Designing a minibinder for a bacterial flavin reductase-like protein

The target is a bacterial flavin reductase-like domain-containing protein.

Target sequence: MRSLRDAFGQFATGVAVVTTATPDGDRAGVTVNSFTSVSLDPPLVLWCLSRRAPSAPVFLEAGRFAVNVLAAGQDHLSRRFAAPSPDKFAGVETRPLPGGLPALAGALASFACRTVTAHDGGDHIIFVGEVEHFHRSEGDPLVFHSGGYGMFSALPENPGIPPTPAAPVAPGSQRTPGTPRTSGSPRVPRAVRAPGRAGHREESGSTVFADRSHRPDQIRSRS

Starting binder sequence: GLEELYDRGYDLVETTDLTEEETVDKLFDIYDEMVANGDVFSLDDLNEFLYDSIEAWYKKQAR

Folding the sequences together gives this model.
């Protein structure tokens, strides 16, 4: 299995902390890199948890979870939630999501989810959740590759011009709507598709996702 | 490799008298050193190494 582990490690990923709270008020959190989107309509995500993880019964009982996608400056949170401790949340700034779910302050994105199902995945449990609420901030992602933490670096647009060194990522910073957009590649107009955003909710605290991506809860504006 | 990682973790647990928090910190030091020297691990390997080593630490405390 050593060779298989090495091969899996070639697939670079982001890093997420998945959190939950039980009705009894107990909280759990675990660092994973198995998060992926599944569907925009309905809005589904998945992540995998080792059956050996002590938090597995907590995630199964809670019936809900939050995915906190870590920013480049949050490798300390990745380490904190990867290791056992009496209280992983001690000293950690959290914000409440619907259902009492603890979101980690400064995360690049957070997804509050209802557990739809938990599938057998061999030595892991595959959790599928339906996204009920999400928040997104600007920033660079924390990356994991072959056992080490790293940062994202975009490919140069002009190979003859050296890339500008990346600015330090402020831990916990969030960017507000209205950040000026660059005119990156306006020469390819976005195709105007018939659908607006489907299933969009204008709940307080919800952030409208404004990229070209298709999302069931966010893909159509009824406006 | 993974066998060496576990051997070093158990050696740390058996040969030192550290608190749980100090032990976790030293386990990360071992991991980071091995990655810096070219070993490749998954994030699951790191999680399991930390939990298995701390379980050994708890068993030592009970002796």
């Amino acid at each position: 299995m050593r060779s298989l582990r090495d091969a899996f490690g070639q697939f670079a990923t982001g890093v997420a902390v998945v959190t939950t709270a039980t009705p009894d008020g107990d909280r759990a959190g675990v660092t994973v890199n198995s998060f992926t989107s599944v569907s925009l309509d309905p809005p589904l995500v998945l992540w995998c948890l080792s059956r050996r993880a002590p938090s597995a019964p907590v995630f199964l009982e809670a019936g809900r979870f939050a995915v906190n996608v870590l920013a480049a400056g949050q490798d300390h949170l990745s380490r904190r939630f990867a290791a056992p401790s009496p209280d992983k949340f001690a000293g950690v700034e959290t914000r409440p999501l619907p259902g009492g779910l603890p979101a980690l302050a400064g995360a690049l994105a957070s997804f509050a989810c209802r557990t739809v199902t938990a599938h057998d995945g061999g030595d892991h449990i595959i959790f599928v959740g339906e996204v009920e609420h999400f928040h997104r901030s600007e920033g660079d992602p924390l990356v994991f590759h072959s056992g080490g933490y790293g940062m994202f670096s975009a490919l140069p647009e002009n190979p003859g011009i050296p890339p500008t060194p990346a600015a330090p990522v402020a831990p916990g910073s969030q960017r507000t709507p209205g950040t000026p957009r660059t005119s990156g590649s306006p020469r390819v107009p976005r195709a105007v598709r018939a659908p607006g955003r489907a299933g969009h909710r204008e709940e307080s605290g919800s952030t409208v996702f404004a990229d070209r991506s298709h999302r069931p809860d966010q893909i159509r504006s009824r406006s | 490799g993974l066998e060496e990682l576990y051997d070093r973790g158990y050696d740390l647990v058996e040969t030192t008298d550290l608190t749980e928090e100090e032990t976790v910190d030293k386990l990360f030091d071992i991991y980071d050193e091995m990655v810096a020297n070219g070993d490749v691990f998954s994030l699951d390997d790191l999680n399991e190494f930390l939990y298995d080593s701390i379980e050994a630490w708890y068993k030592k405390q009970a002796r």

All structures here are computer models, and the effects on binding are estimates drawn from them, untested by experiment.

What happens if L50A shortens a leucine in the binder's third helix that rests against the target's A82 and A83? Predicted affinity decreases, so the starting design remains the current lead. Alanine reaches only A83, which suggests that a methyl group covers too little of this small nonpolar patch.

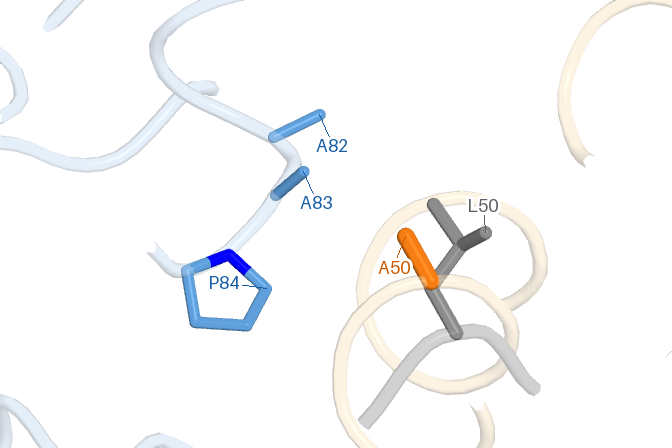
L50A beside target residues A82, A83 and P84, with the old side chain gray, the new one orange and the target's residues blue. In every panel, a dashed line is a polar contact in that particular model; the description keeps to bonds found in a majority of the models.

How does F41A/L43A/Y51F fare? The binder's loop residue F41 shares a backbone hydrogen bond with target G147. In helix 3, L43 nestles among target T31, V32, N33 and F144, while Y51 lies against target P54 and P84 and hydrogen-bonds to K88. The modelled interaction gets much weaker, and the mutant cannot be placed reliably. Losing two large hydrophobic side chains and a hydroxyl is a plausible cause, though their shares cannot be separated.

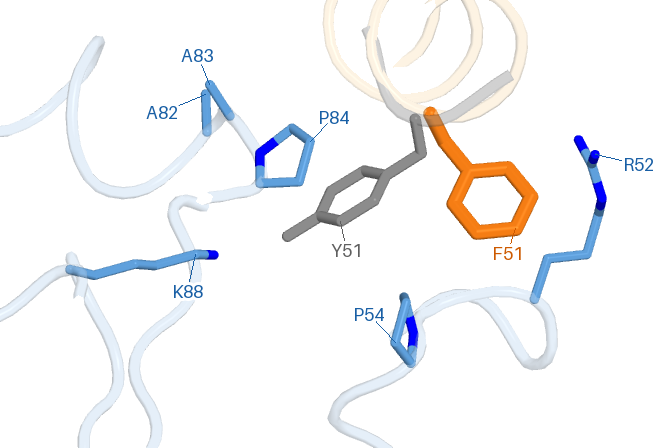
Y51F laid onto the earlier design's pose, near target P54, P84 and K88.

What about F28D/L43V/D45E? Besides L43, this alters the binder's F28, which leans from helix 2 onto target R79 and A83, and its D45, which forms a salt bridge from helix 3 to target R5. Predicted affinity falls sharply, with no dependable pose to inspect. Glutamate preserves the charge, so the likelier culprits are the lost aromatic ring and the shorter reach of valine.

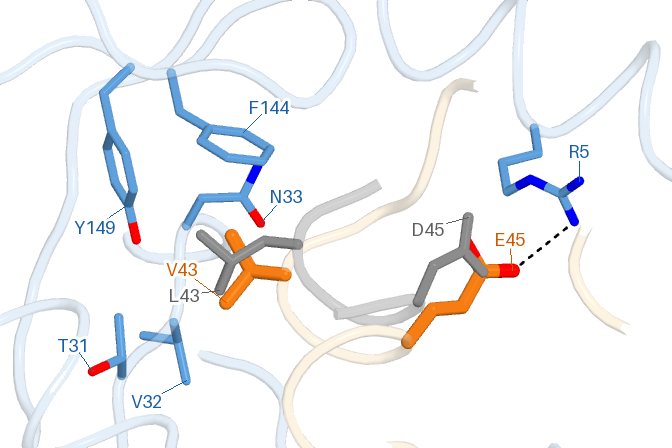
L43V and D45E with target R5, T31, V32, N33 and F144.

How does the binder's loop between helices 2 and 3 respond to D39T/F41L/S42D? D39 grazes target R2 and S146, F41 holds the backbone bond to target G147, and S42 brushes target F144. The change is computed to be strongly unfavorable. The binder shifts, yet L41 keeps the bond, and T39 and D42 still lightly touch target S146 and F144, respectively. These contacts do not explain so large a loss.

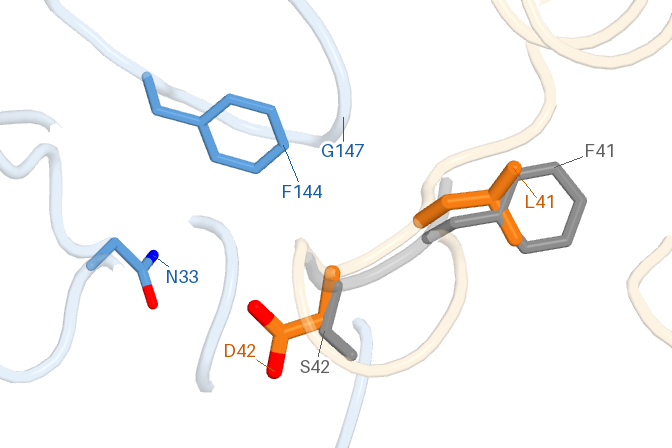
F41L and S42D near target N33, F144 and G147.

What does Y31L/L50I/Y51F do? The binder's Y31, in helix 2, lies against target G147 and hydrogen-bonds to its backbone, while L50 covers the target's alanine pair and Y51 meets its two prolines and K88. Predicted affinity decreases greatly, and the model finds no convincing placement. Both tyrosine hydroxyls are gone, so lost hydrogen bonds may contribute, along with altered packing.

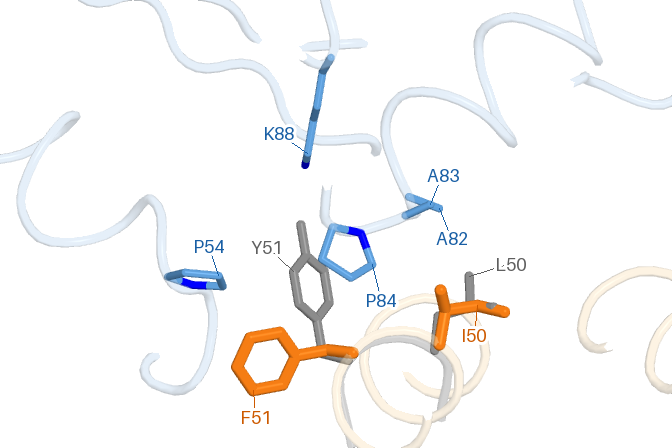
Y51F and L50I with target P54, A82, A83, P84 and K88.

The binder's L46, in helix 3, only skims target Y149, so what follows from L46K? The modelled interaction becomes far weaker. Lysine skims the same residue, but the binder sits differently. The direct contacts offer little explanation; perhaps leucine helps seat the helix in a way that a flexible, charged side chain cannot.

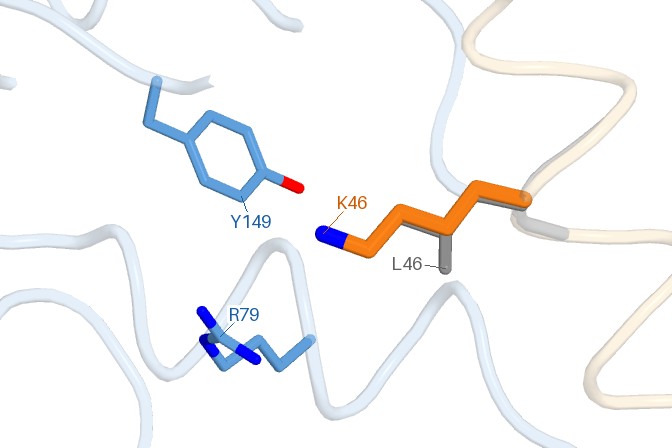
L46K near target R79 and Y149, with the old binder laid onto the new pose.

Suppose helix 3 takes N47D/L50M/Y51Q: what then? The binder's N47 hydrogen-bonds to the backbone of target T31 and touches A82, next to the patches held by its own L50 and Y51. Predicted affinity falls. In a shifted pose, D47 retains only target A82, M50 only A83, and Q51 the two prolines. The vanished bonds to target T31 and K88, the thinner packing or the new charge could each be involved.

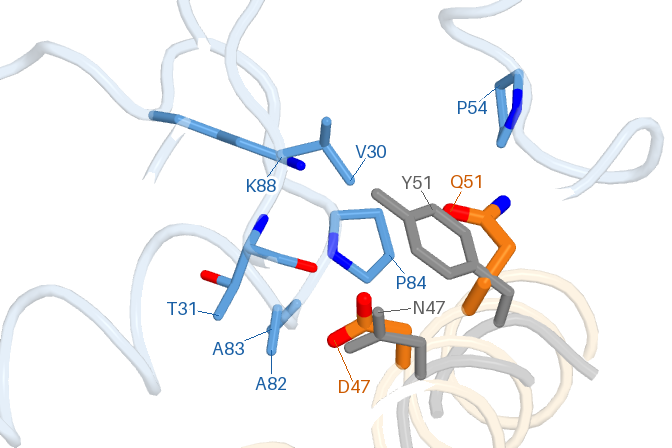
Y51Q and N47D among target T31, P54, A82, P84 and K88.

What would you expect from F28Y/V40A/I54P? The binder's F28 contacts target R79 and A83, its loop residue V40 meets target D6 and S146, and I54 in helix 3 rests on target P84. This mutant is computed to be highly unfavorable, and its position on the target is uncertain. Proline lacks the backbone NH that a helix relies on, making it a natural suspect, although the other mutations may also cost something.

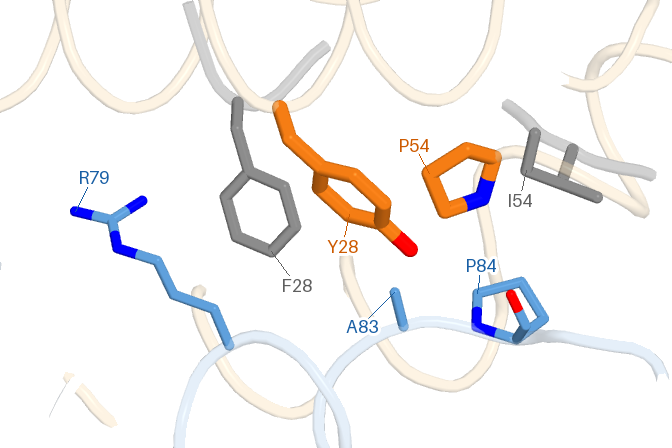
F28Y and I54P laid onto the earlier design's pose, beside target R79, A83 and P84.

And F41L/Y51Q/I54W, which alters the binder residue bonded to target G147 along with two that share target P84? Predicted affinity decreases. The binder moves, with L41 keeping the backbone bond, Q51 touching target P54 and P84, and W54 still on P84. The bond from binder position 51 to target K88 is missing, and the larger ring at 54 finds no new partner, so it may add little in return.

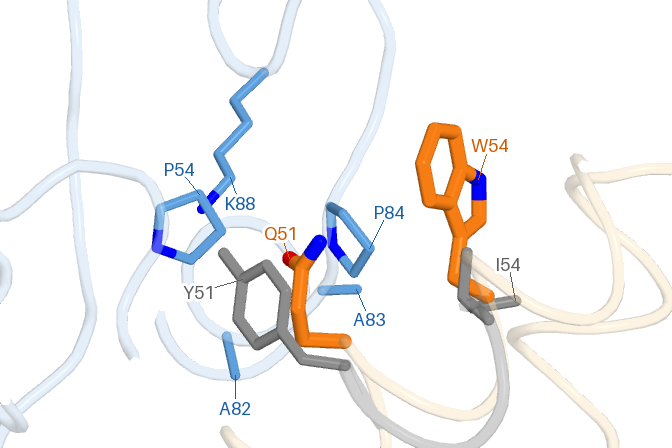
Y51Q and I54W with target P54, P84 and K88.

What if Y31F removes just the hydroxyl from the binder tyrosine that hydrogen-bonds to target G147 and lies against it? The modelled interaction gets weaker. Phenylalanine makes no such bond and hardly reaches the glycine. Since glycine offers only backbone, the hydroxyl probably both supplies a polar contact and holds the ring close.

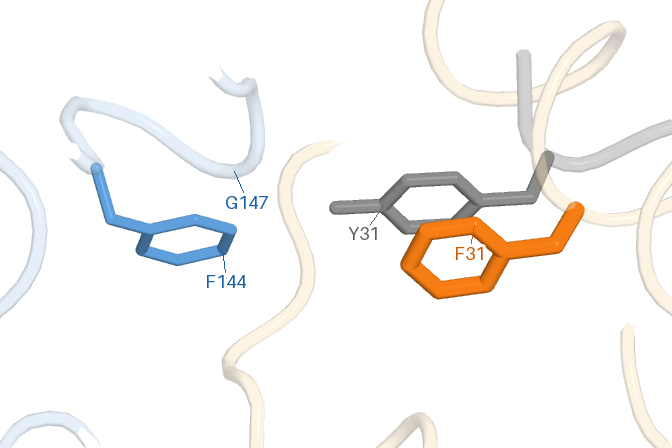
Y31F beside target F144 and G147.

Where does G1Y/D32R/F41I lead? The binder's N-terminal G1 grazes target R2, D32 in helix 2 forms a salt bridge with target R79, and F41 bonds to target G147. Predicted affinity falls steeply, and no trustworthy pose emerges. Placing arginine opposite arginine could turn attraction into repulsion, though this mutant does not isolate that effect.

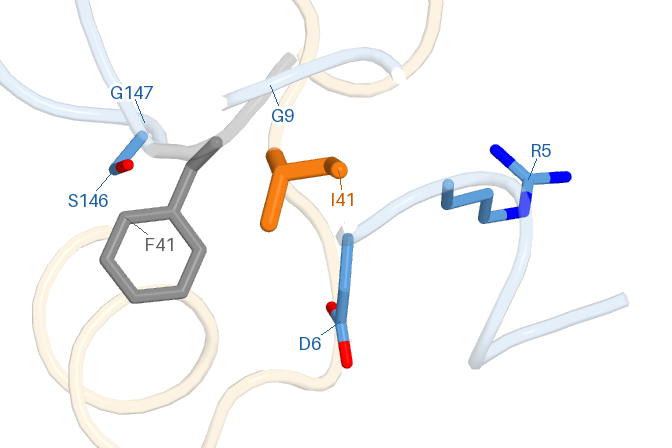
F41I among target R5, D6, G9, S146 and G147.

What does D32Q alone do, putting a neutral amide in place of the binder's partner for target R79? It is computed to be unfavorable. Q32 makes no lasting contact, and the binder shifts so that its F28 meets target Y149. That extra packing apparently fails to repay the lost salt bridge.

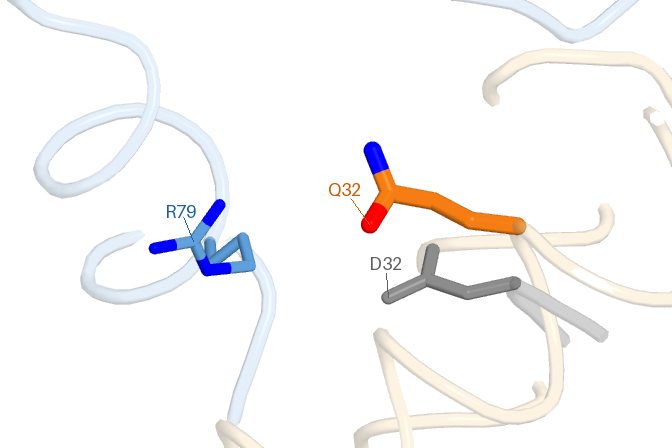
D32Q next to target R79.

How does the same mutation behave within D32Q/E48L/Y51M? Here the binder also changes E48, which forms a salt bridge from helix 3 to target R52, and Y51, the partner of target P54, P84 and K88. Predicted affinity decreases against the current lead. The pose shifts, Q32 is again unpaired, and binder F28 again gains target Y149. L48 lies against target R52 and M51 against the prolines, suggesting that nonpolar contact does not make up for the polar links removed.

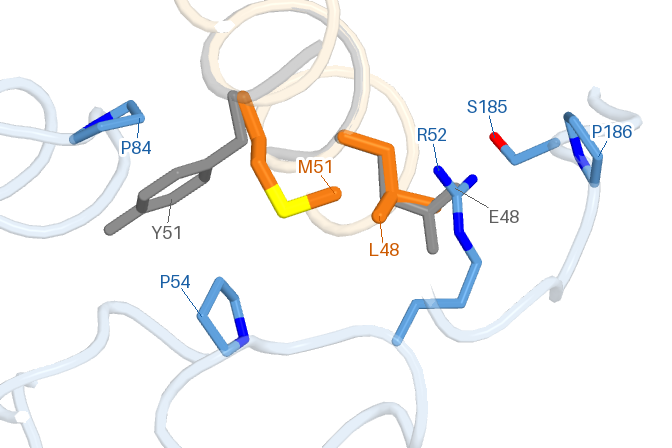
Y51M and E48L near target R52, P54 and P84, with the old binder laid onto the new pose.

What comes of L43M, at the binder leucine surrounded by target T31, V32, N33 and F144? Predicted affinity is essentially unchanged, and the mutation is not carried forward. Methionine keeps those neighbors and also reaches target V15 as the binder shifts. The added contact may be offset by the cost of ordering a more flexible side chain.

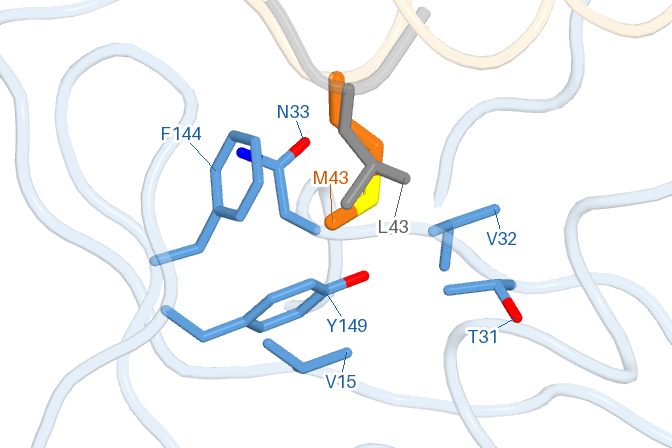
L43M among target V15, T31, V32, N33 and F144.

Does it matter if L46I swaps the binder leucine that brushes target Y149 for its isomer? The modelled interaction weakens. I46 has no persistent target contact, and the binder settles differently: its V24 gains target A83, and its Y51 gains target R52 and A53. Meanwhile binder V35 and F41 lose their links to target G147, and V40 leaves target D6. As with lysine, leucine's particular shape seems to matter for how the whole binder sits.

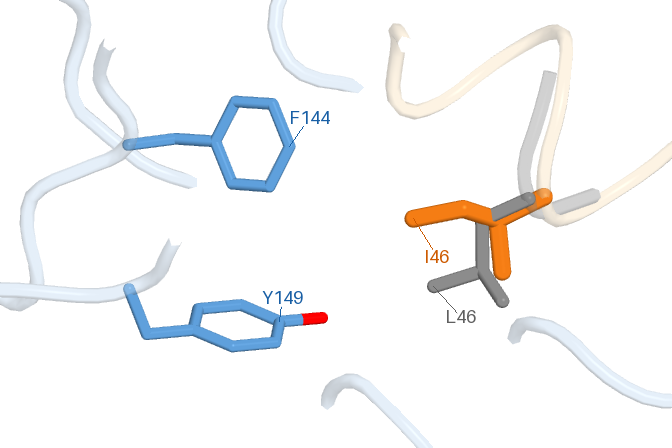
L46I near target F144 and Y149.

What about N47A, which removes the binder amide that bonds to the backbone of target T31 and touches A82? Predicted affinity rises, and this mutant becomes the current lead. A47 only grazes target A82, and binder L50 loses its contact there too, so the contacts do not explain the gain. Possibly asparagine's hydrogen bond is too poorly arranged to repay stripping water from its amide.

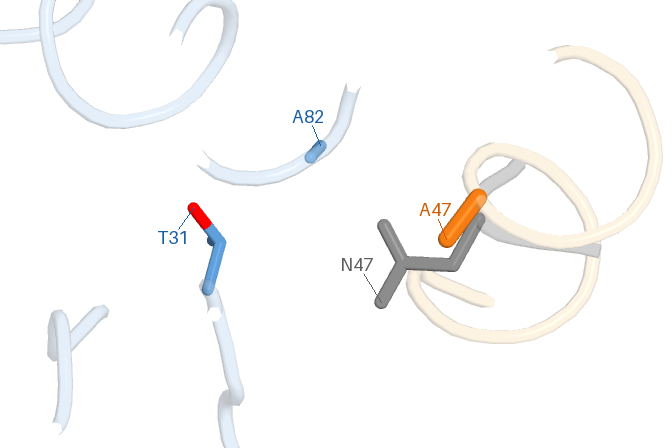
N47A beside target T31 and A82.

With A47 in place, what does F41L do by itself to the binder loop that bonds to target G147? Predicted affinity falls, so phenylalanine stays. L41 loses the backbone bond and only brushes target R5, F144 and G147, while binder L43 loses target T31. Leucine keeps that bond in the earlier combinations, which also fare worse, so the ring may support the loop in ways beyond this one bond.

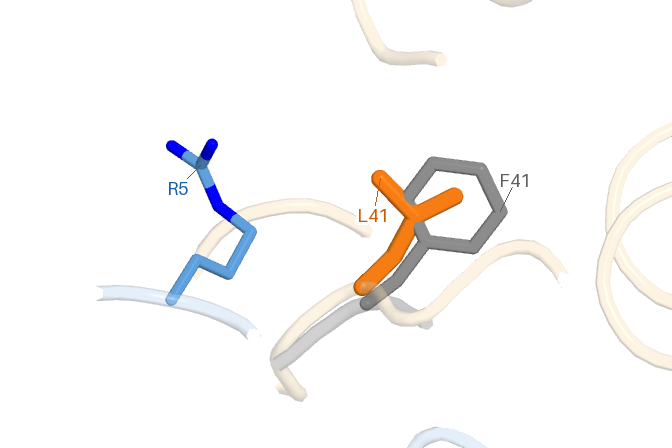
F41L next to target R5.

What happens with A47Q/Y51W/K59E, all in helix 3? In the current lead, A47 grazes target A82, Y51 lies against target P54, A83 and P84 and bonds to K88, and K59 has no regular target partner. The modelled interaction gets stronger, and all three mutations are kept. In a shifted pose, Q47 bonds to the backbone of target T31 and touches A82, while W51 spreads across target S50, R52, A53, P54 and P84 without the K88 bond. Binder L50 regains target A82, E48 loses a hydrogen bond to target S50, and E59 remains unpaired. The broad indole ring may fill this surface better, and glutamine may reach the backbone more comfortably than asparagine, but no single mutation can be given the credit.

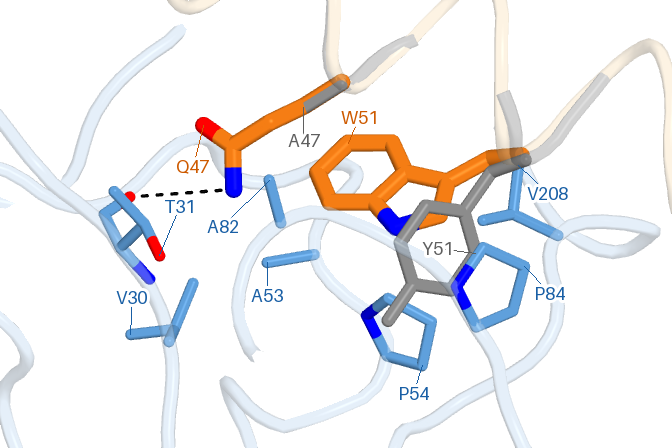
Y51W and A47Q near target T31, A53, P54, A82 and P84, with the old binder laid onto the new pose.

The best design overall thus carries N47Q/Y51W/K59E relative to the start, with far higher predicted affinity and a confidently modelled interface.

Final binder sequence: GLEELYDRGYDLVETTDLTEEETVDKLFDIYDEMVANGDVFSLDDLQEFLWDSIEAWYEKQAR

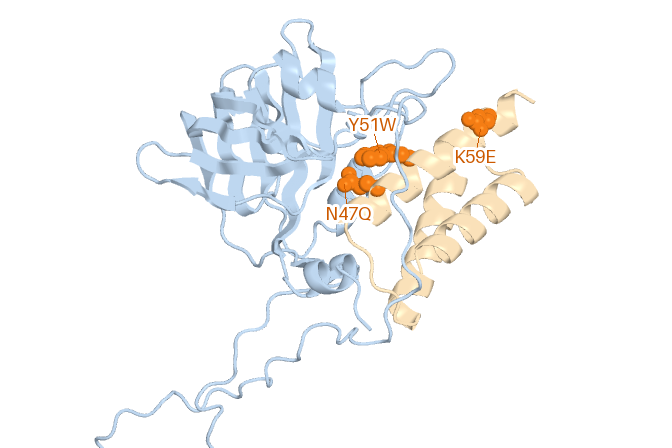
The final complex, with the target pale blue, the binder pale orange and the side chains of N47Q/Y51W/K59E as orange spheres.

So what does this target want from a binder? The predictions favor a hydrophobic center on helix 3: leucine or methionine at binder position 43 against target V32 and F144, leucine at 50 over target A82 and A83, and leucine at 46, apparently to seat the binder. The best design pairs tryptophan at 51, spanning the target's P54 and P84, with glutamine at 47, where even alanine is computed to be better than asparagine. It also retains F28 and I54 as packing partners for target A83 and P84, respectively.

Around that center, the favored design sets acidic side chains against the target's arginines, with binder D32 facing R79, D45 facing R5, and E48 and D52 facing R52, while binder D44 hydrogen-bonds to target H124. Of these, only D32 is tested alone. The backbone of target G147 is best served by tyrosine at binder position 31 and phenylalanine at 41. The predictions argue against neutralizing binder D32, removing the Y31 hydroxyl, shrinking L50, or putting lysine or isoleucine at 46. Less directly, since the evidence comes from combined mutations, they also discourage a small residue at 43, a charge at 28, arginine at 32 and proline within helix 3.